Interviewer: The target is glutathione S-transferase from Pseudomonadota, with this sequence: MREIVTFLELYLELTVRELYPEAFFGGKVSDNVKERQLKLLTRYIPAFARLAKFSPYIAGDTFTLADCAAAVHLPLVSSCTKIIYGKDLLADLPVKDYLKTLSERPSVQKVNADRKANTELMLSRNK

The starting minibinder is: SALEIYLNLISILEKYPDEGLSAEQYEYGRDRVKEIAKEEDEDEEEVKEANQRLDKLIEKARKRQ

Computed backbone of the complex, before any changes:
Amino acid sequence: MREIVTFLELYLELTVRELYPEAFFGGKVSDNVKERQLKLLTRYIPAFARLAKFSPYIAGDTFTLADCAAAVHLPLVSSCTKIIYGKDLLADLPVKDYLKTLSERPSVQKVNADRKANTELMLSRNK
Amino acid sequence: SALEIYLNLISILEKYPDEGLSAEQYEYGRDRVKEIAKEEDEDEEEVKEANQRLDKLIEKARKRQ
């Protein structure tokens, strides 16, 4: 669980955020940076695939804070890489079906409004 | 949805600020949110809140510059 959240934040998000200026904010990112980040993502995404269970939740059969993190980060990685590289680099993972299943939970549809899931409080388990 | 992507970006950047984004770039994002809201008939309250959150990110970016 913590390993998946750490990976999403330190390996996937931290890597794609160098692309945000051009993907979403009207700026430019050098070809050297795009190339570097692509090499990193081609290593990191298979590593993430080994951590993620998708069965049906990111860490296993139970919904956890890792799914809250995945619901925020994975669509962003897909969108950013599709815009910058012309290809969704998460396309070979079952992310689309996972996010669809996740979005059908009533609690997920409502929980993000108040940001409690991001600051720390566990839904069903102590810290 | 395209709005959902910007909402996710806003949440991430509020928690983990990106010092490489300029105030002008955040302003571009705010303009994009407004354009997307018109094109997709998005919830006016959600768009208003997103723009207010972006305004704070713009202000923080101006102080860094």

Designer: Every structure and binding outcome here is computed rather than measured.

Interviewer: Is the first trial, Leu9His + Pro17Ala + Gly29Arg, bad news for the binder?

Designer: Yes, very bad news: predicted binding falls sharply. Binder Leu9 sits among target Tyr20, Phe24, Phe25 and Leu76, and the backbone of binder Pro17 hydrogen-bonds to target Arg17. The variant has no reliable placement. Polar histidine may suit that greasy patch poorly, but any of the substitutions could be responsible.

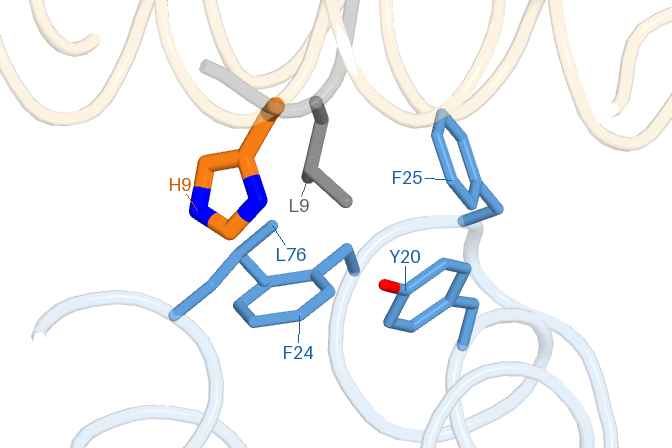
Leu9His overlaid on the starting pose, with the old side chain gray, the new one orange, and target Tyr20, Phe24, Phe25 and Leu76 blue. These views use one predicted model apiece and draw its polar contacts as dashes; the text counts only contacts that most of the models share.

Interviewer: Evaluate Ile5Met + Tyr16Arg + Pro17Phe: better binder, worse, or equivalent?

Designer: A far worse binder, as modelled. Binder Ile5 rests against target Phe24, Pro75, Leu76 and Ser79, while Tyr16, in the binder's loop, hydrogen-bonds to target Glu9. The variant's position is too uncertain to say what replaces those contacts.

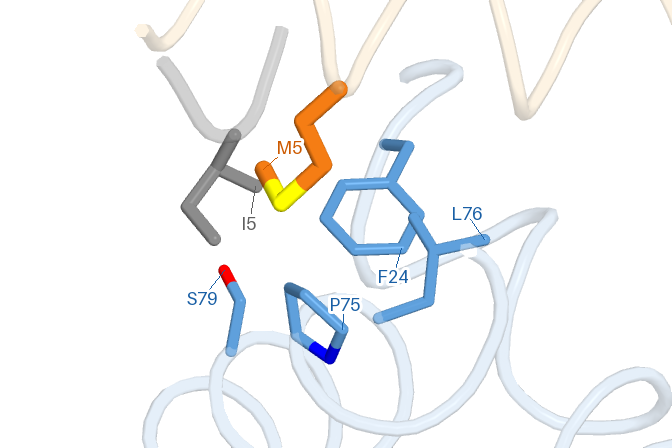
Ile5Met beside target Phe24, Pro75, Leu76 and Ser79.

Interviewer: Does Ile12Trp + Pro17Gln + Gly29Ser reduce affinity?

Designer: Yes, it greatly reduces predicted affinity. Binder Ile12 fits against target Glu13, Val72 and His73. Tryptophan may be too bulky there, though no dependable complex emerges to show it.

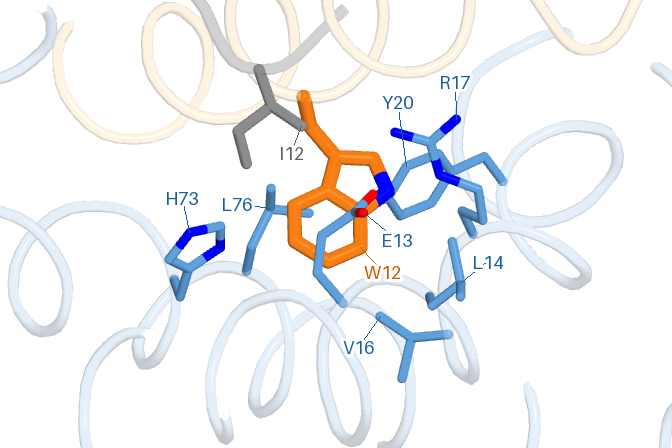
Ile12Trp overlaid on the starting pose, near target Glu13, Arg17, Tyr20 and His73.

Interviewer: Does Leu9Ile + Ser11Asn + Lys15Ala weaken or strengthen the association?

Designer: It weakens the computed association severely, leaving the binding mode unresolved. Binder Ser11 and Lys15 contribute little contact beforehand, so suspicion falls on position 9, where isoleucine branches closer to the backbone than leucine.

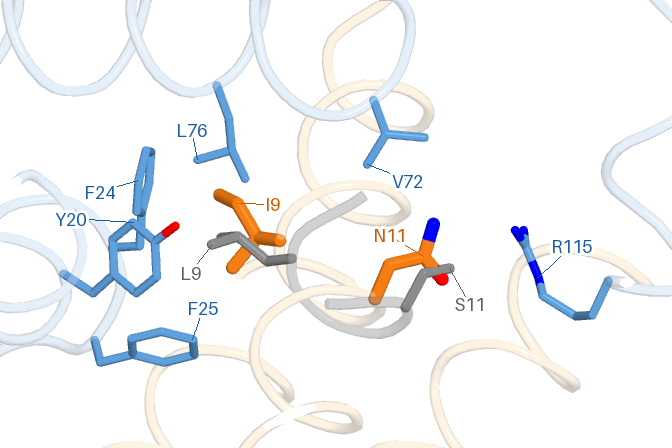
Leu9Ile and Ser11Asn overlaid on the starting pose, near target Tyr20, Phe24, Phe25 and Arg115.

Interviewer: Does Ile5Trp + Asn8Val + Gln25Val make a better binder?

Designer: No, a much worse one is predicted. Binder Asn8 originally hydrogen-bonds to the backbone of target Val72, and binder Gln25 leans on target Phe25. The variant docks unconvincingly, perhaps because tryptophan overfills the space that binder Ile5 occupies.

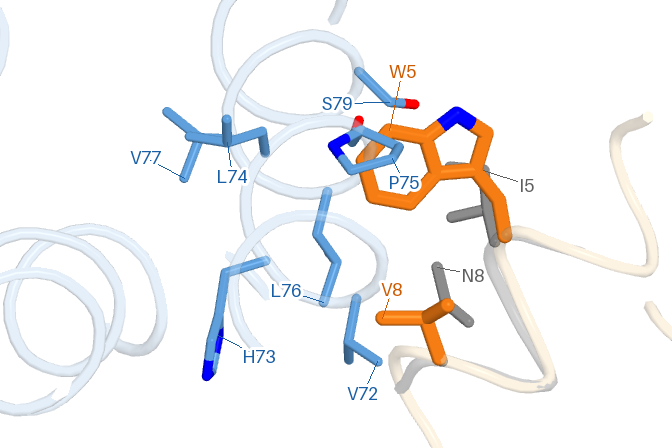
Ile5Trp and Asn8Val overlaid on the starting pose, near target Val72, Pro75, Leu76 and Ser79.

Interviewer: True or false: Leu9Ile + Leu21Ile + Tyr28Thr makes a weaker binder.

Designer: True, it is expected to be far weaker. Binder residue 21 keeps its partners, but residue 9 loses target Tyr20. Tyr28, on the binder's second helix, covers target Phe24, Phe25 and Gly26, whereas the smaller threonine reaches only Phe25. The binder shifts, gaining some packing elsewhere but losing its backbone hydrogen bonds to target Arg17. Thinner coverage of the aromatic patch is a plausible cause.

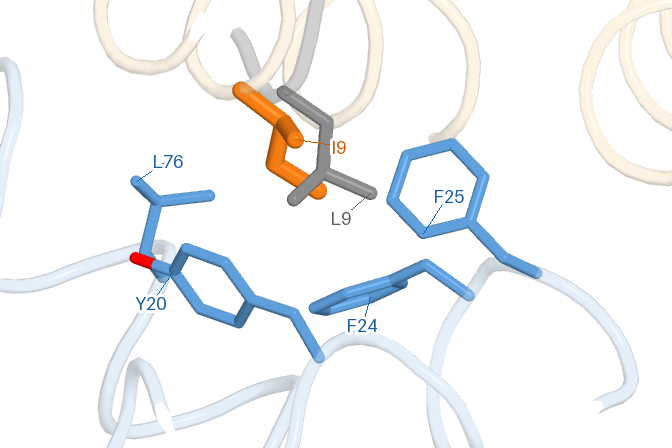
Leu9Ile among target Tyr20, Phe24, Phe25 and Leu76.

Interviewer: Is Leu13Tyr + Glu19Leu + Glu42Val bad news for binding?

Designer: No, the prediction is good news, and this variant replaces the start as the reference, the design that substitutions are made on and compared with. Binder Tyr13 keeps leucine's contact with target Phe25, and binder residue 42 stays out of contact. Unlike the glutamate, binder Leu19 settles against target Arg17, whose side chain offers a nonpolar stretch.

Elsewhere, binder Glu49 gains a salt bridge to target Arg115 and binder Asn8 reaches target Leu76. The loop's backbone bonds to target Arg17 disappear, and binder Ile12 leaves target Glu13. No single substitution can take the credit.

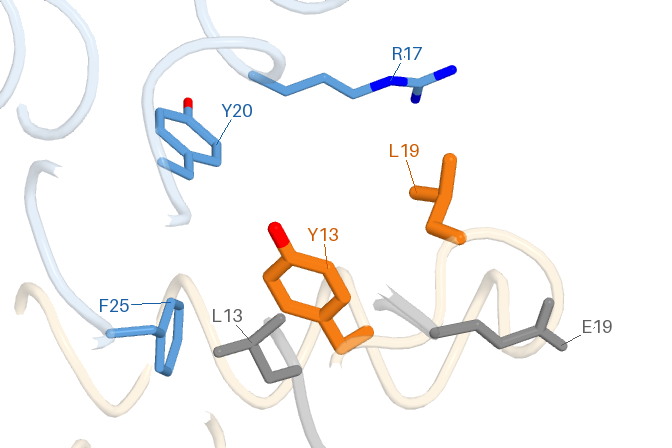
Leu13Tyr and Glu19Leu beside target Arg17, Tyr20 and Phe25.

Interviewer: Evaluate Glu4Phe + Asn8Val + Glu46Asp: better, worse, or equivalent?

Designer: A better binder by prediction, so it becomes the reference. Binder Glu4 has no lasting contact, but phenylalanine lies against target Pro75 and Arg115. Binder Val8 gives up asparagine's hydrogen bond while still touching target Val72 and Leu76. Asp46, on the binder's third helix, keeps glutamate's salt bridge to target Arg115 without its packing.

Binder Ile12 and Lys15 now meet target Leu123, although Ile12 leaves target His73 and binder Glu49 loses its bridge. Added nonpolar burial may outweigh those losses. Asn8Val also appears in an earlier losing trial, so its companions matter.

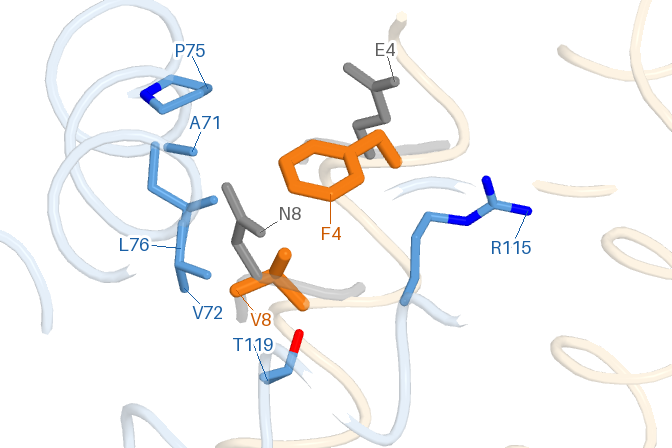
Asn8Val and Glu4Phe beside target Val72, Pro75, Leu76 and Arg115.

Interviewer: Does Val8Met + Leu9Ile + Leu19Met reduce affinity?

Designer: Yes, computed affinity drops steeply. All three positions keep their partners, so their own contacts don't explain it. Elsewhere, binder Phe4 loses target Arg115, and the packing on target Leu123 disappears. Binder Asp43 gains a salt bridge to target Lys116, but binder Glu45 approaches the like-charged target Glu120.

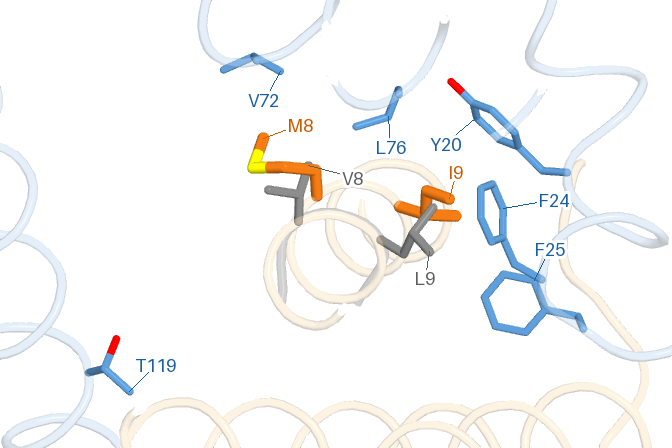
Leu9Ile and Val8Met among target Tyr20, Phe24, Phe25, Val72 and Leu76.

Interviewer: Does Val8Trp + Lys15Trp + Asp46Ser weaken or strengthen the association?

Designer: It greatly weakens the modelled association. Binder Trp8 holds target Val72 but not Leu76, binder Trp15 loses target Leu123, and the binder's neutral Ser46 cannot form the salt bridge to target Arg115. The whole binder moves, possibly to accommodate the larger rings, and its Phe4 and Ile12 lose contacts too.

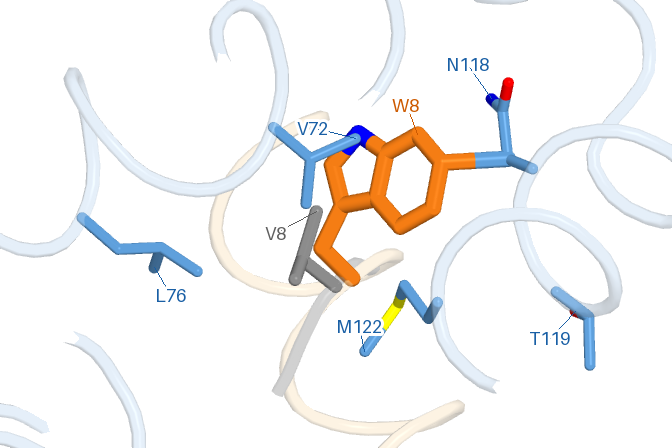
Val8Trp near target Val72, Leu76, Asn118, Thr119 and Met122.

Interviewer: Does Tyr6Thr + Leu19Met + Asp46Leu make a better binder?

Designer: No, a far worse one in the prediction, with no trustworthy bound arrangement. Binder Tyr6 touches target Phe24 and Phe25 and hydrogen-bonds to the Phe24 backbone. Threonine is probably too short to do the same, and leucine at binder position 46 has no charge to offer target Arg115.

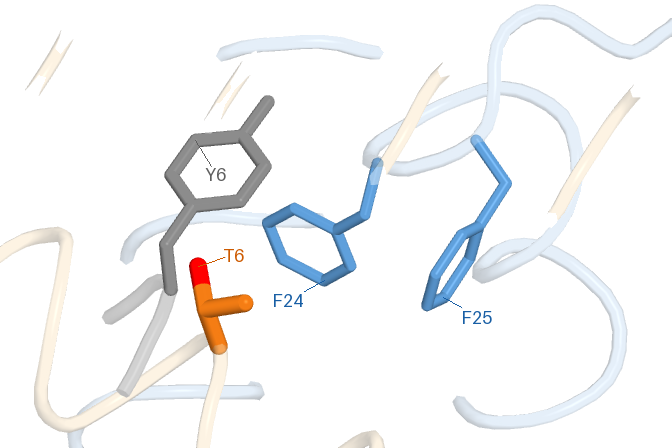
Tyr6Thr beside target Phe24 and Phe25.

Interviewer: True or false: Ile5Thr + Leu9His + Lys15Leu makes a weaker binder.

Designer: True, predicted binding is much weaker. Binder Ile5 and Leu9 share target Phe24 and Leu76, while binder Lys15 lies along target Leu123. Making the first two polar plausibly undermines the hydrophobic core of the interface, though the variant's contacts can't be established.

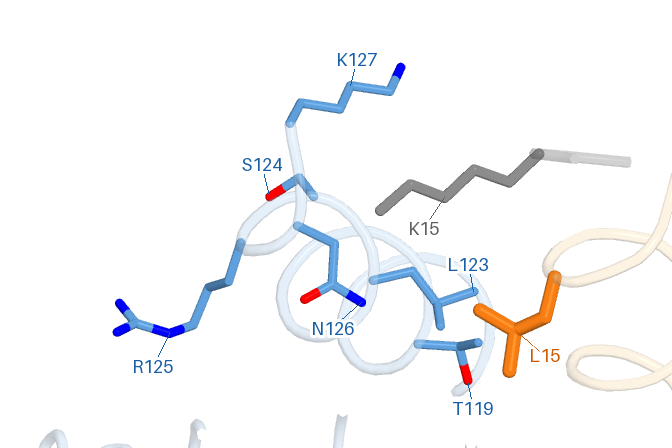
Lys15Leu overlaid on the reference pose, near target Thr119, Leu123 and Asn126.

Interviewer: Is Val8Ala + Ile12Leu + Leu21Tyr bad news for binding?

Designer: Yes, very bad news for computed binding, and no clear docking emerges. Alanine offers less surface to target Val72 and Leu76, leucine reshapes the side chain facing target Leu123, and tyrosine may crowd the spot where binder Leu21 meets target Pro21 and Phe25. Their effects can't be separated.

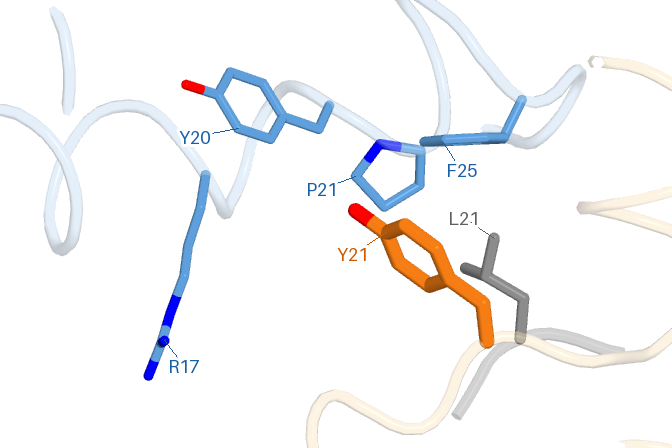
Leu21Tyr near target Arg17, Tyr20, Pro21 and Phe25.

Interviewer: Does Ile5Trp + Gln25Phe + Arg53Asp reduce affinity?

Designer: Yes, expected affinity falls a long way, and the binder's placement becomes uncertain. In the reference, binder Gln25 contacts target Phe25, and binder Arg53 only grazes target Lys116. Both trials containing Ile5Trp fare badly, which suggests, without proving, limited room beside target Phe24, Pro75 and Leu76.

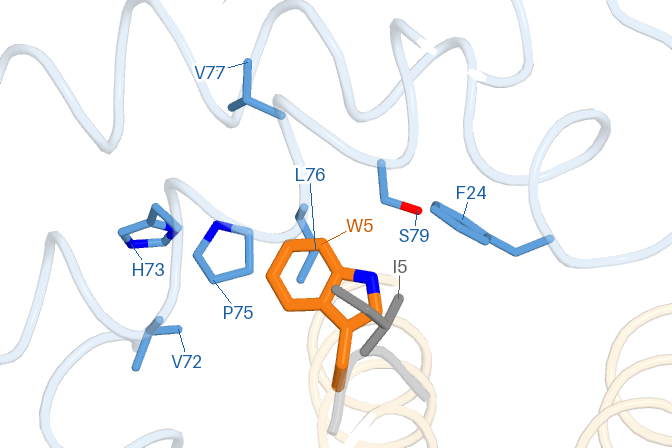
Ile5Trp overlaid on the reference pose, near target Phe24, Pro75, Leu76 and Ser79.

Interviewer: Does Leu7Phe + Leu9Phe + Ser11Arg weaken or strengthen the association?

Designer: It is predicted to weaken it drastically, with no credible complex to inspect. Binder Leu7 and Ser11 only skim the target, whereas binder Leu9 is surrounded by it. Phenylalanine is hydrophobic too, but may have the wrong shape for that pocket.

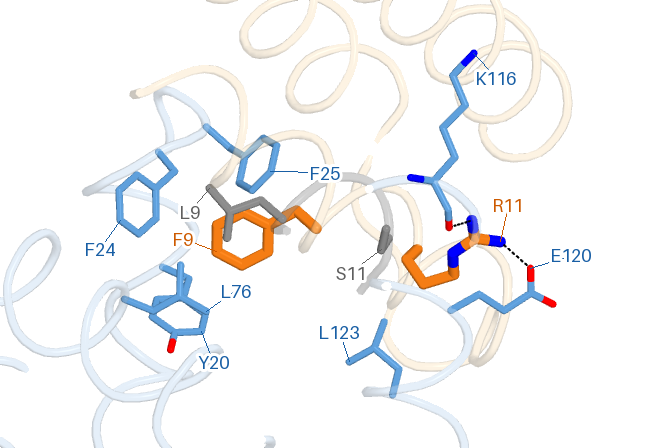
Leu9Phe and Ser11Arg near target Tyr20, Phe24, Phe25, Glu120 and Leu123.

Interviewer: Does Leu7Ile + Leu21Ala + Arg53Pro make a better binder?

Designer: No, a far worse one as computed. Binder Leu7 only brushes target Arg115, but shortening binder Leu21 probably sacrifices packing on target Pro21 and Phe25, and proline may disrupt the binder's third helix. Without a settled pose, both remain inferences.

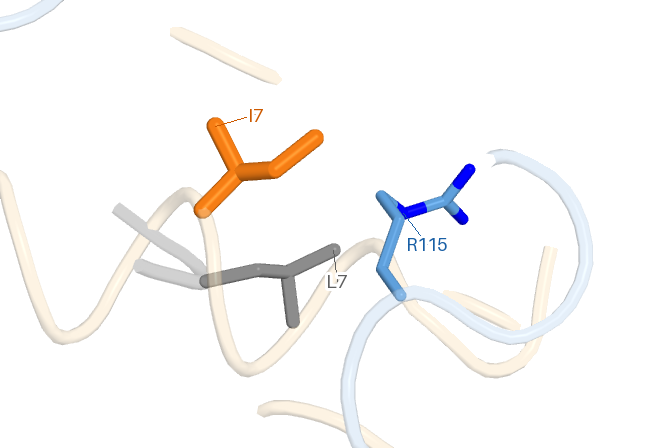
Leu7Ile overlaid on the reference pose, beside target Arg115.

Interviewer: Which design comes out best overall?

Designer: The reference carrying Glu4Phe + Asn8Val + Leu13Tyr + Glu19Leu + Glu42Val + Glu46Asp. It is predicted to bind better than the start, and its interface is modelled with confidence.

Its sequence is: SALFIYLVLISIYEKYPDLGLSAEQYEYGRDRVKEIAKEEDVDEEDVKEANQRLDKLIEKARKRQ

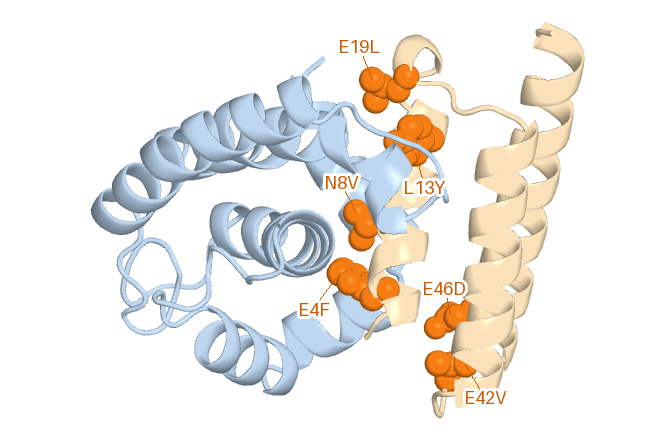
The whole final complex, with the target pale blue, the binder pale orange, and side chains that differ from the start as orange spheres.

Interviewer: What does this target want from a binder?

Designer: The predictions favor a first helix with a closely fitted hydrophobic face. Binder Ile5, Val8 and Leu9 supply medium-sized aliphatic side chains for the surface formed by target Tyr20, Phe24, Phe25, Val72, Pro75 and Leu76. Aromatic rings suit the edges: binder Phe4 on target Pro75 and Arg115, and binder Tyr6, Tyr13 and Tyr28 around the target's aromatic patch, where binder Gln25 also rests.

In the binder's loop, they favor Leu19 against target Arg17, Leu21 against target Pro21 and Phe25, and Tyr16 hydrogen-bonding to target Asn126. Binder Ile12 and Lys15 cover target Leu123, and an acid at binder position 46 pairs with target Arg115.

They disfavor variants with polar residues at binder positions 5 or 9, tryptophan at 5, 8 or 12, smaller side chains at 6, 21 or 28, or no charge at 46. Every variant replacing binder Leu9 fares far worse, even with isoleucine. Because the substitutions come in groups, each of these preferences is an inference.